# Fitting a nanobody to a DUF6221 family protein

An arginine stood out on the helical face of the target, a DUF6221 family protein from Micrococcales, between a nonpolar patch and a tyrosine. The binder was a 124-residue nanobody that reached this face with its three loops, CDR1, CDR2 and CDR3. Every structure and outcome here came from computed predictions, and none was measured.

Target sequence, possibly a single domain: MTITEFLLARIAEDEAEARSKPTTYLYIHPDGYDMADMGPGYVLAANPARVLAECAAKRAIIEPARDATYYAKRVDRELLGGPRDAMADPYPGDVILRHLAAVYADHPDYQQEWKP

Starting nanobody, numbered sequentially: DVQLVESGGGLVHPGGSLRLSCAASGRTLSGYAMGWFRQAPGKDREFVAAIRWTGRKTYYADSVQGRFTISRDNDKNSVYLQMNSLKPEDTAVYYCAAGEDEVDPDSPEDYDYWGRGTQVTVSS

Backbone model:
Amino acid sequence: MTITEFLLARIAEDEAEARSKPTTYLYIHPDGYDMADMGPGYVLAANPARVLAECAAKRAIIEPARDATYYAKRVDRELLGGPRDAMADPYPGDVILRHLAAVYADHPDYQQEWKP
Amino acid sequence: DVQLVESGGGLVHPGGSLRLSCAASGRTLSGYAMGWFRQAPGKDREFVAAIRWTGRKTYYADSVQGRFTISRDNDKNSVYLQMNSLKPEDTAVYYCAAGEDEVDPDSPEDYDYWGRGTQVTVSS
Repeated sequence: MTITEFLLARIAEDEAEARSKPTTYLYIHPDGYDMADMGPGYVLAANPARVLAECAAKRAIIEPARDATYYAKRVDRELLGGPRDAMADPYPGDVILRHLAAVYADHPDYQQEWKP
Repeated sequence: DVQLVESGGGLVHPGGSLRLSCAASGRTLSGYAMGWFRQAPGKDREFVAAIRWTGRKTYYADSVQGRFTISRDNDKNSVYLQMNSLKPEDTAVYYCAAGEDEVDPDSPEDYDYWGRGTQVTVSS
């Protein structure tokens, strides 16, 4: 499984869950509101619309991250005659994807080599 | 992991058309760069066409530009090569290839998985 396959699958799961929820009961709580009328026992809950917006942002980041890696690989071929040592000098786009994947590090399909 | 199977090859007269298909199994092609390469007898494997994982950017060898079209359908886990205005020099075994990471389109060493190939013969 590639990191891109992993990310697309996890984002799709989050989108499906957010679309299945009633919108009237969820608030994100740094400001102290629970719209389900639960009283002062605050719960940190995700707004489904906010979750969908975050998923859209994650999807939008994957392509330029992969473009950055692509362009860096082309530069390496022109200047070095071949690939860099990516363990010693990681491609910037790969670093970006690893940070995105870390959001899902508790998922059983997460691979430890993706740690940023 | 990924198994690629080409189909749609055959014998066709000059000026004819063929559509090659590459079906993947084992894993989805979402996130993979895809390419078509060909090898004529006694020659090195040469680049034909490639398509990015998003499908928004395509690449063609100069010898096929304007005649061949690569496309992908991730829902069907497949990649296609539409070949029009075929010439005898297009005669080769055509291979489908997939890259897990970003590839340099015309570099065979960047692709991780390869099909077994399908024969295309253009002859009178």

At the start, CDR1 lay against the target's N-terminus and Glu5, CDR2 met Glu63 and Asp67, and CDR3 ran along Tyr70 and Arg77. The central arginine, Arg66, touched all three loops. Each step made replacements in the working design, the best nanobody so far, and was compared with it.

## Step 1: arginine 27 to glutamine, threonine 54 to arginine

This variant was predicted to bind worse and was dropped. In CDR1, Arg27 had packed on the target's Met1 and formed a salt bridge with Glu5, which neutral glutamine could not reproduce. In CDR2, Thr54 had rested on target Glu63. Without a reliable model of the new complex, lost charge and added bulk both remained possible causes.

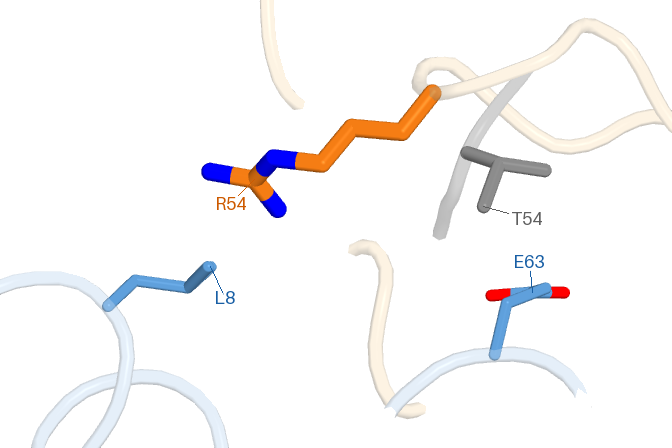
Threonine 54 to arginine near target Leu8 and Glu63, with the old side chain gray, the new one orange and target residues blue. Throughout, dashed lines are the polar contacts of just the one model drawn; only those that persist from model to model count as bonds in the text.

## Step 2: arginine 56 to threonine, aspartate 101 to tyrosine

The calculation disfavored this pair, and its placement was uncertain. CDR2's Arg56 had paired with target Glu63, whereas CDR3's Asp101 had only grazed Arg66 and Lys73. Both replacements removed a charge complementary to the nearby surface, and neither was kept.

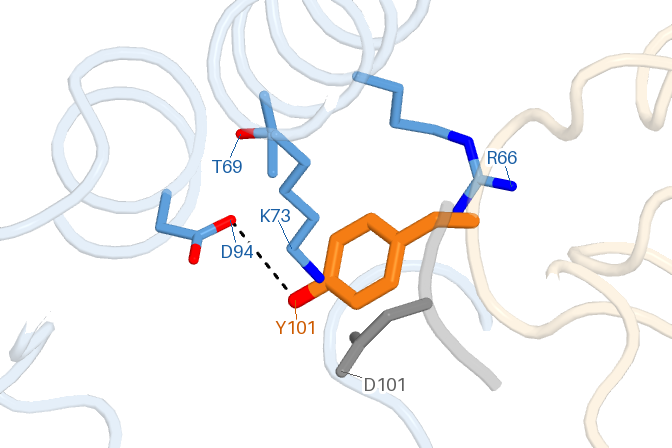
Aspartate 101 to tyrosine near target Arg66 and Lys73.

## Step 3: tyrosine 32 to phenylalanine, arginine 56 to lysine, proline 105 to leucine

Predicted binding improved, and all three replacements entered the working design. CDR1's Phe32 gave up tyrosine's hydrogen bond to target Glu5 but still packed there. Lys56 preserved the Glu63 salt bridge and added packing. In CDR3, Leu105 settled against target Tyr70, which proline had scarcely reached.

The binder's Arg52 also gained packing on Tyr70, while its Glu102 lost packing on Arg66. Better coverage of the tyrosine ring may have helped, though no replacement could be credited alone.

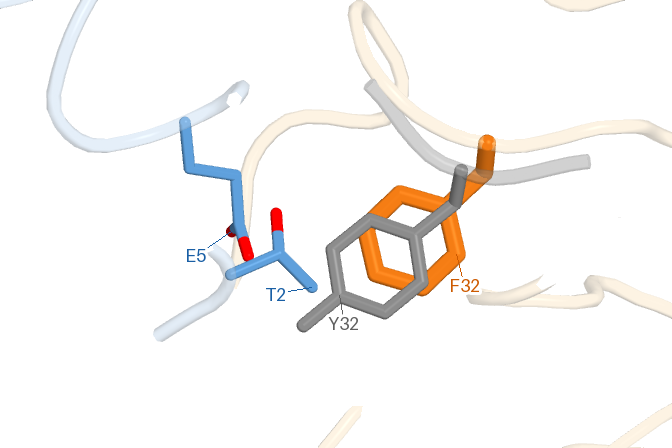
Tyrosine 32 to phenylalanine beside target Thr2 and Glu5.

## Step 4: phenylalanine 32 to tyrosine, aspartate 110 to leucine

The modelled interaction got weaker, so the pair was discarded. The restored tyrosine packed on target Thr2 instead of Glu5, and leucine in CDR3 gave up Asp110's salt bridge with Arg77. The binder's Arg27 and Glu100 gained contacts, but these apparently did not offset the losses, which included links from Arg52 to target Tyr70 and from Asp104 to target Arg74.

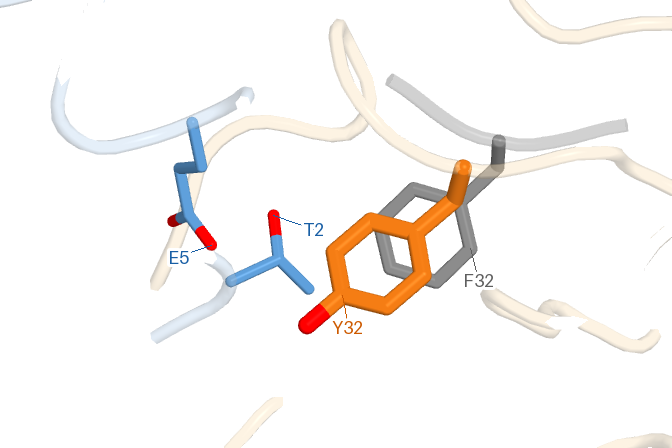
Phenylalanine 32 to tyrosine beside target Thr2 and Glu5.

## Step 5: glycine 31 to alanine

This variant was a better predicted binder and became the working design. CDR1's Gly31 had offered only a backbone hydrogen bond to target Arg66. Alanine kept that bond and added packing on Thr4 and Glu5. As the only change, its methyl group earned the credit, probably by filling a small gap without introducing charge.

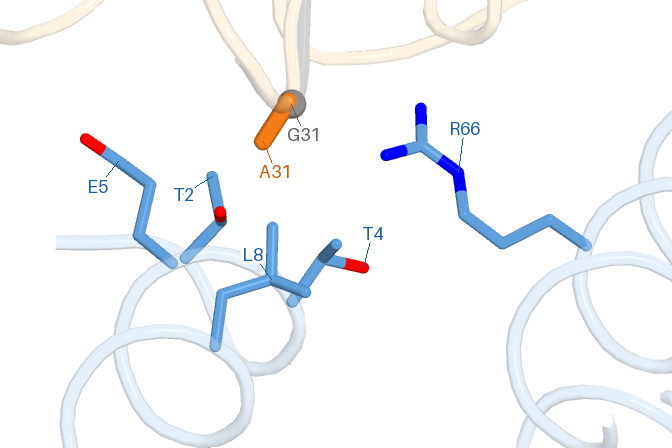
Glycine 31 to alanine among target Thr4, Glu5 and Arg66.

## Step 6: tryptophan 53 to glutamate

Predicted binding fell sharply, with no dependable pose, and tryptophan stayed. This CDR2 residue had spanned the target's Thr4, Ile62, Glu63 and Arg66. Even charged residues have nonpolar stems on which a broad ring can rest. Glutamate probably lost that coverage while bringing a negative charge close to Glu63.

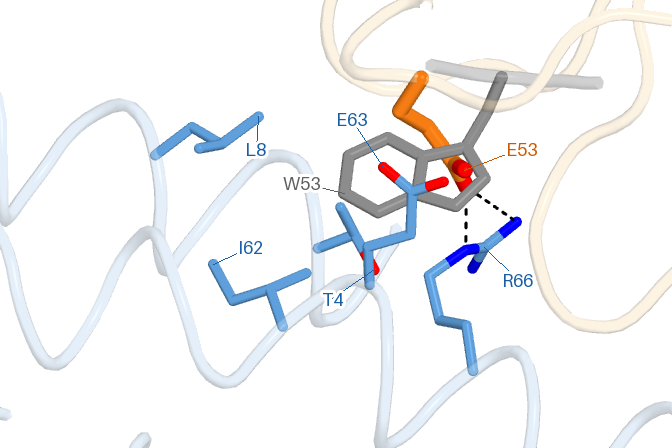
Tryptophan 53 to glutamate among target Thr4, Ile62, Glu63 and Arg66.

## Step 7: arginine 27 to tyrosine, glutamate 100 to leucine

The pair was strongly disfavored by the calculation and set aside. Arg27 had bridged to target Glu5, and CDR3's Glu100 had packed on Thr2. The new complex could not be placed confidently, but as in step 1, one suspect was the missing positive charge beside Glu5.

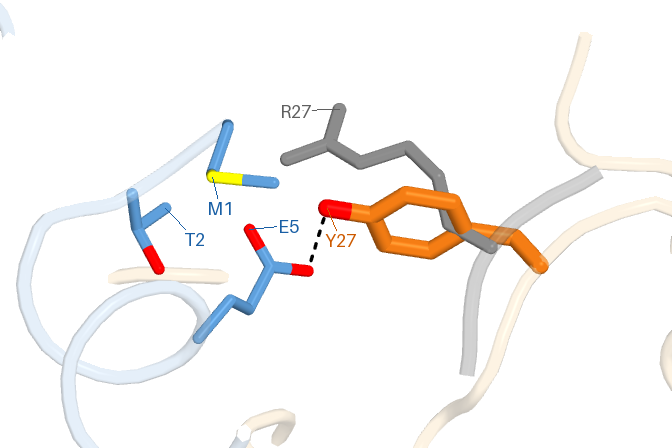
Arginine 27 to tyrosine near target Met1, Thr2 and Glu5.

## Step 8: aspartate 101 to asparagine, aspartate 104 to asparagine, leucine 105 to arginine

This CDR3 variant was a much poorer predicted binder and was abandoned. The amides lost Asp101's salt bridge to target Lys73 and Asp104's bridges to Arg74 and Arg77. Arg105 packed and hydrogen-bonded on Tyr70, but sat near the like charge of Arg74. The binder's Glu102 also lost its bridge to Arg66, and Trp53 its packing on Thr4. Together, the replacements probably left the loop too positive for this basic stretch.

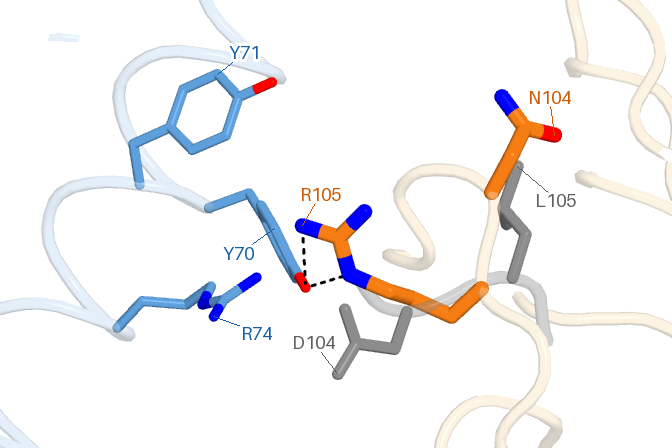
Aspartate 104 to asparagine and leucine 105 to arginine near target Tyr70 and Arg74, with the old binder laid onto the new pose.

## Step 9: glycine 99 to methionine, aspartate 104 to glutamine

The modelled interaction got stronger, and both CDR3 replacements were carried forward. Residue 99 made no lasting target contact before or after. Gln104 exchanged the salt bridges with target Arg74 and Arg77 for a hydrogen bond to Arg77. These contacts did not explain the gain, but they showed that position 104 could do without a charge.

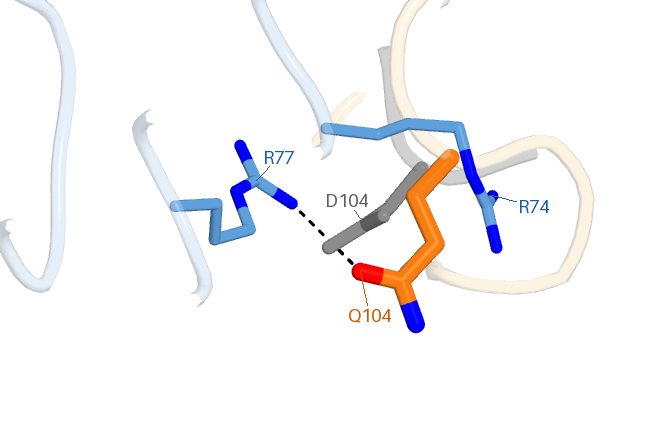
Aspartate 104 to glutamine beside target Arg74 and Arg77.

## Step 10: phenylalanine 32 to asparagine, tryptophan 53 to histidine

The nanobody was predicted to bind far worse, and both rings were retained. Phe32 had covered target Glu5, and Trp53 the patch around Ile62. Smaller, more polar residues probably supplied too little packing surface, although no trustworthy pose emerged to show it.

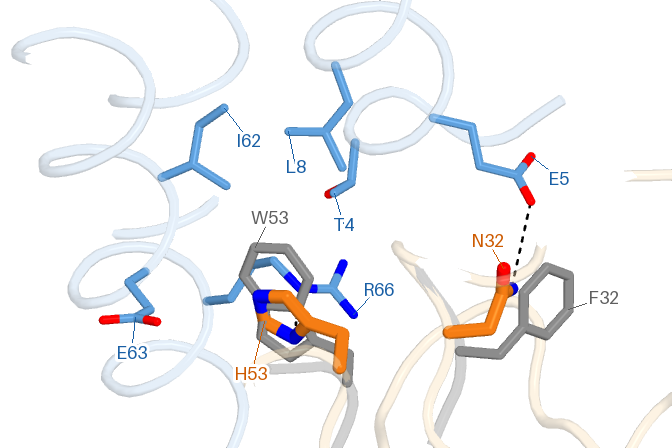
Tryptophan 53 to histidine and phenylalanine 32 to asparagine near target Glu5, Ile62, Glu63 and Arg66.

## Step 11: alanine 31 to aspartate, lysine 56 to arginine

Predicted binding was greatly reduced, and the pair was rejected. Asp31 kept alanine's contacts and added a hydrogen bond to target Thr2 and a salt bridge to Arg66. Arg56 still paired with Glu63, and the binder's Thr54 and Lys57 gained bonds to Glu63 and Asp67, respectively. However, Asp31 lay close to the target's negative Glu5. Repulsion, and the cost of stripping water from a carboxylate, may have outweighed the added bonds.

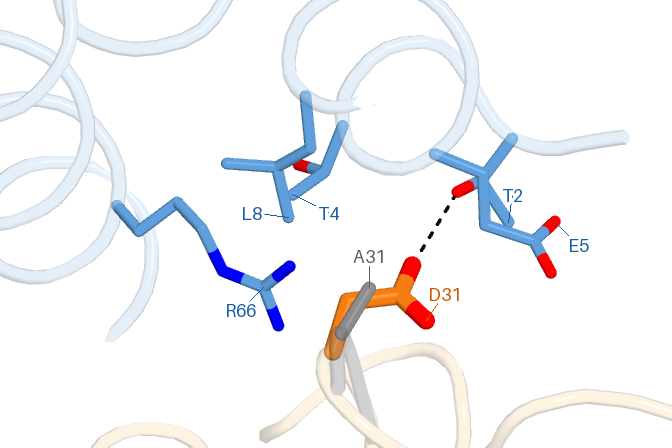
Alanine 31 to aspartate among target Thr2, Glu5 and Arg66.

## Step 12: phenylalanine 32 to aspartate

Alone, this replacement made a far poorer predicted binder, so phenylalanine remained. The new pose was unresolved. A ring packed on target Glu5 had become a short acid, which probably both opened a gap and repelled the glutamate.

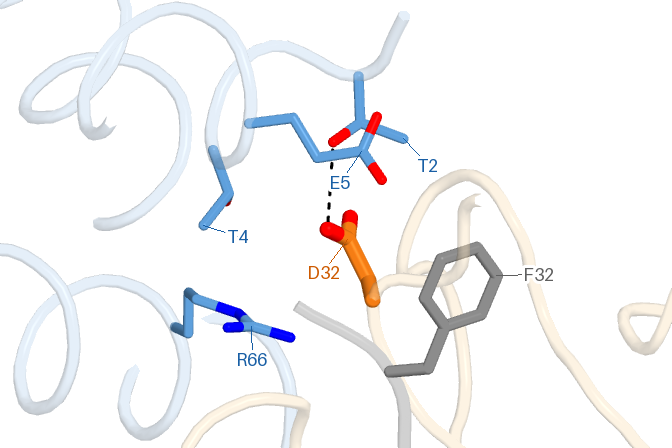
Phenylalanine 32 to aspartate near target Thr2, Glu5 and Arg66.

## Step 13: tryptophan 53 to tyrosine, glutamate 102 to glutamine

The modelled interaction became much weaker, and neither replacement was adopted. Tyr53 still packed on target Glu63 and Arg66, reached Leu8 and hydrogen-bonded to the Glu63 backbone, but left Thr4 and Ile62. CDR3's Gln102 lost the Arg66 salt bridge and only brushed Tyr70, where the binder's Val103 took over packing from Leu105. Even these conservative changes seemed to loosen the center of the interface.

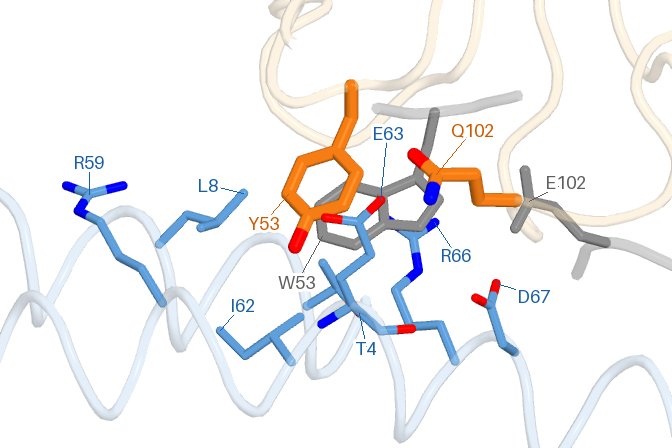
Tryptophan 53 to tyrosine and glutamate 102 to glutamine near target Leu8, Ile62, Glu63 and Arg66.

## Step 14: threonine 28 to glycine, tyrosine 59 to phenylalanine, glutamate 100 to phenylalanine

Predicted binding was essentially unchanged, and the working design stood. Residue 28 in CDR1 and residue 59 in CDR2 stayed at the fringe, near target Glu5 and Tyr70. Phe100 extended its packing from Thr2 to Thr4 and Arg66 and made a backbone hydrogen bond to Arg66, while the binder's Gln104 lost its bond to Arg77. Gains and losses may have cancelled.

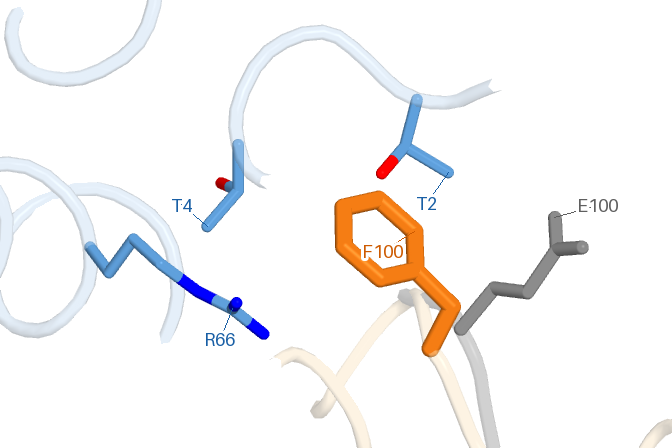
Glutamate 100 to phenylalanine beside target Thr2, Thr4 and Arg66.

## Step 15: phenylalanine 32 to histidine, glutamate 102 to tyrosine

The calculation heavily disfavored this variant, which had no convincing pose and was dropped. Histidine offered a smaller, more polar ring to target Glu5. Tyrosine might have packed on Tyr70 as Glu102 had, but could not supply its salt bridge to Arg66.

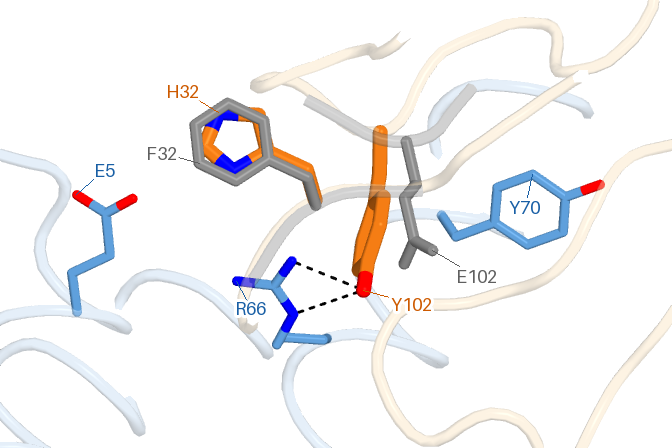
Glutamate 102 to tyrosine and phenylalanine 32 to histidine near target Glu5, Arg66 and Tyr70.

## Step 16: serine 30 to phenylalanine, tryptophan 53 to tyrosine, lysine 57 to glycine

These replacements were predicted to bind much worse and were discarded. CDR1's Ser30 and CDR2's Lys57 had only skimmed target Leu8 and Tyr71, respectively. With the pose uncertain, the loss of Trp53's broad packing was a plausible cause, though added bulk or loop flexibility could have contributed.

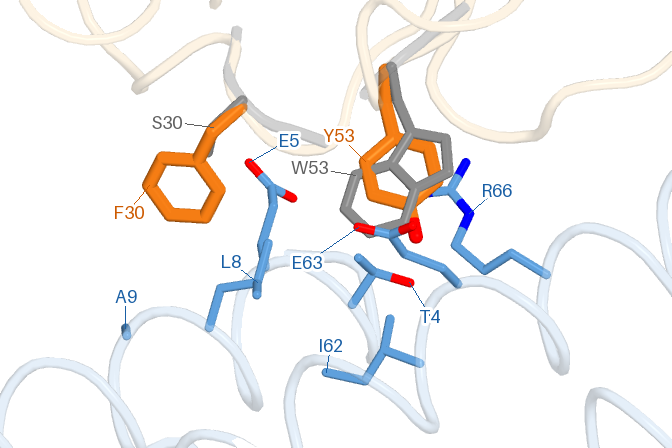
Tryptophan 53 to tyrosine and serine 30 to phenylalanine near target Leu8, Ile62 and Arg66.

## Step 17: lysine 56 to leucine, lysine 57 to phenylalanine, glutamate 100 to tyrosine

Predicted binding dropped steeply, leaving the working design as it was. Leu56 lost the salt bridge to target Glu63, Phe57 made no stable contact, and the binder's Leu105 slipped off Tyr70. Tyr100 kept the Thr2 packing and added a backbone hydrogen bond to Arg66. That apparently could not compensate for removing positive charge opposite an acidic patch.

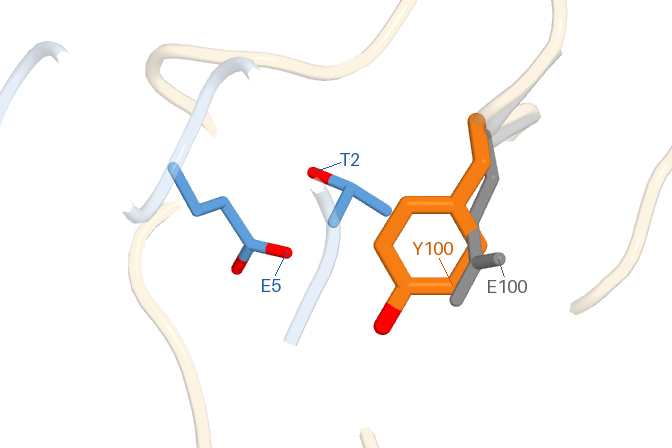
Glutamate 100 to tyrosine near target Thr2 and Glu5.

## Step 18: threonine 28 to alanine, glutamate 102 to arginine

The result was a much poorer predicted binder, with no secure placement, and was not kept. Thr28 had hardly touched target Glu5, and step 14 had tolerated its replacement. The likelier cause was Arg102, which put a positive charge where glutamate had paired with the target's Arg66.

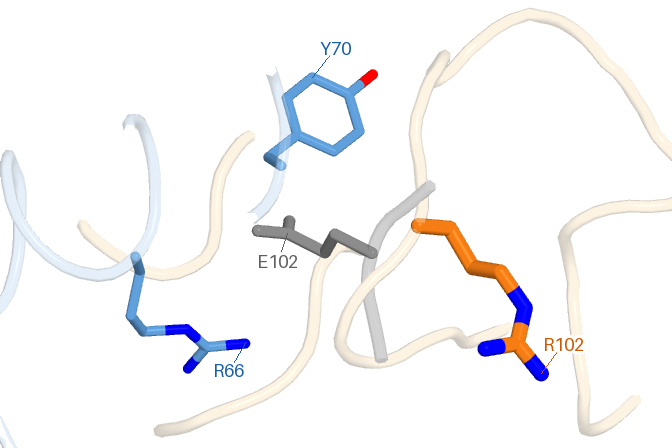
Glutamate 102 to arginine near target Arg66 and Tyr70.

## Step 19: arginine 27 to lysine, glutamate 100 to aspartate, glutamate 102 to leucine

The modelled interaction was far weaker, and the variant was rejected. Lys27 and Asp100 preserved charge but shortened the side chains that had reached target Glu5 and Thr2. Leu102 removed the acid facing Arg66. That loss may have mattered most, but the doubtful pose could not confirm it.

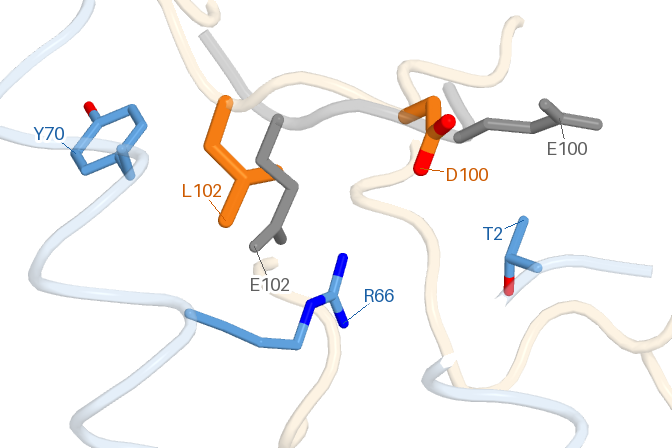
Glutamate 102 to leucine and glutamate 100 to aspartate near target Thr2, Arg66 and Tyr70.

## The final design

The best design was that of step 9, carrying Ala31, Phe32, Lys56, Met99, Gln104 and Leu105. It had a confidently modelled interface and was predicted to bind far better than the starting nanobody.

Final sequence: DVQLVESGGGLVHPGGSLRLSCAASGRTLSAFAMGWFRQAPGKDREFVAAIRWTGKKTYYADSVQGRFTISRDNDKNSVYLQMNSLKPEDTAVYYCAAMEDEVQLDSPEDYDYWGRGTQVTVSS

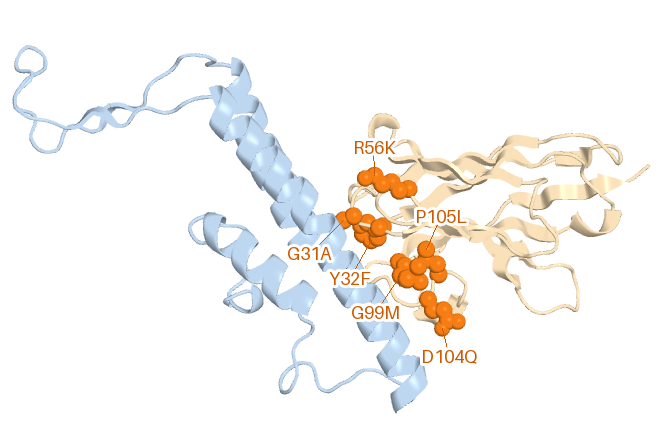
The final complex, with the target pale blue, the binder pale orange and the side chains that differ from the start as orange spheres.

## What this target wants from a binder

The predictions favored close packing around the target's Thr4, Glu5 and Ile62, supplied by a small, uncharged alanine at binder position 31, phenylalanine at 32 and tryptophan at 53. Single replacements supported the value of all three positions.

Around that core, they favored complementary charges. The binder's Arg27 faced Glu5, Arg52 faced Asp67, Lys56 faced Glu63, Glu102 faced Arg66 and Asp110 faced Arg77. Leu105 covered target Tyr70, and a neutral Gln104 sufficed beside Arg77. The evidence here was less direct, since these positions changed only in combinations and Arg52 was never varied.

The calculations argued against acids at binder positions 31, 32 and 53, smaller rings at 53, loss of the acid at 102, and added positive charge near target Arg66 or Arg74. Extra contacts alone did not ensure better predicted binding, particularly when they came with like charges side by side.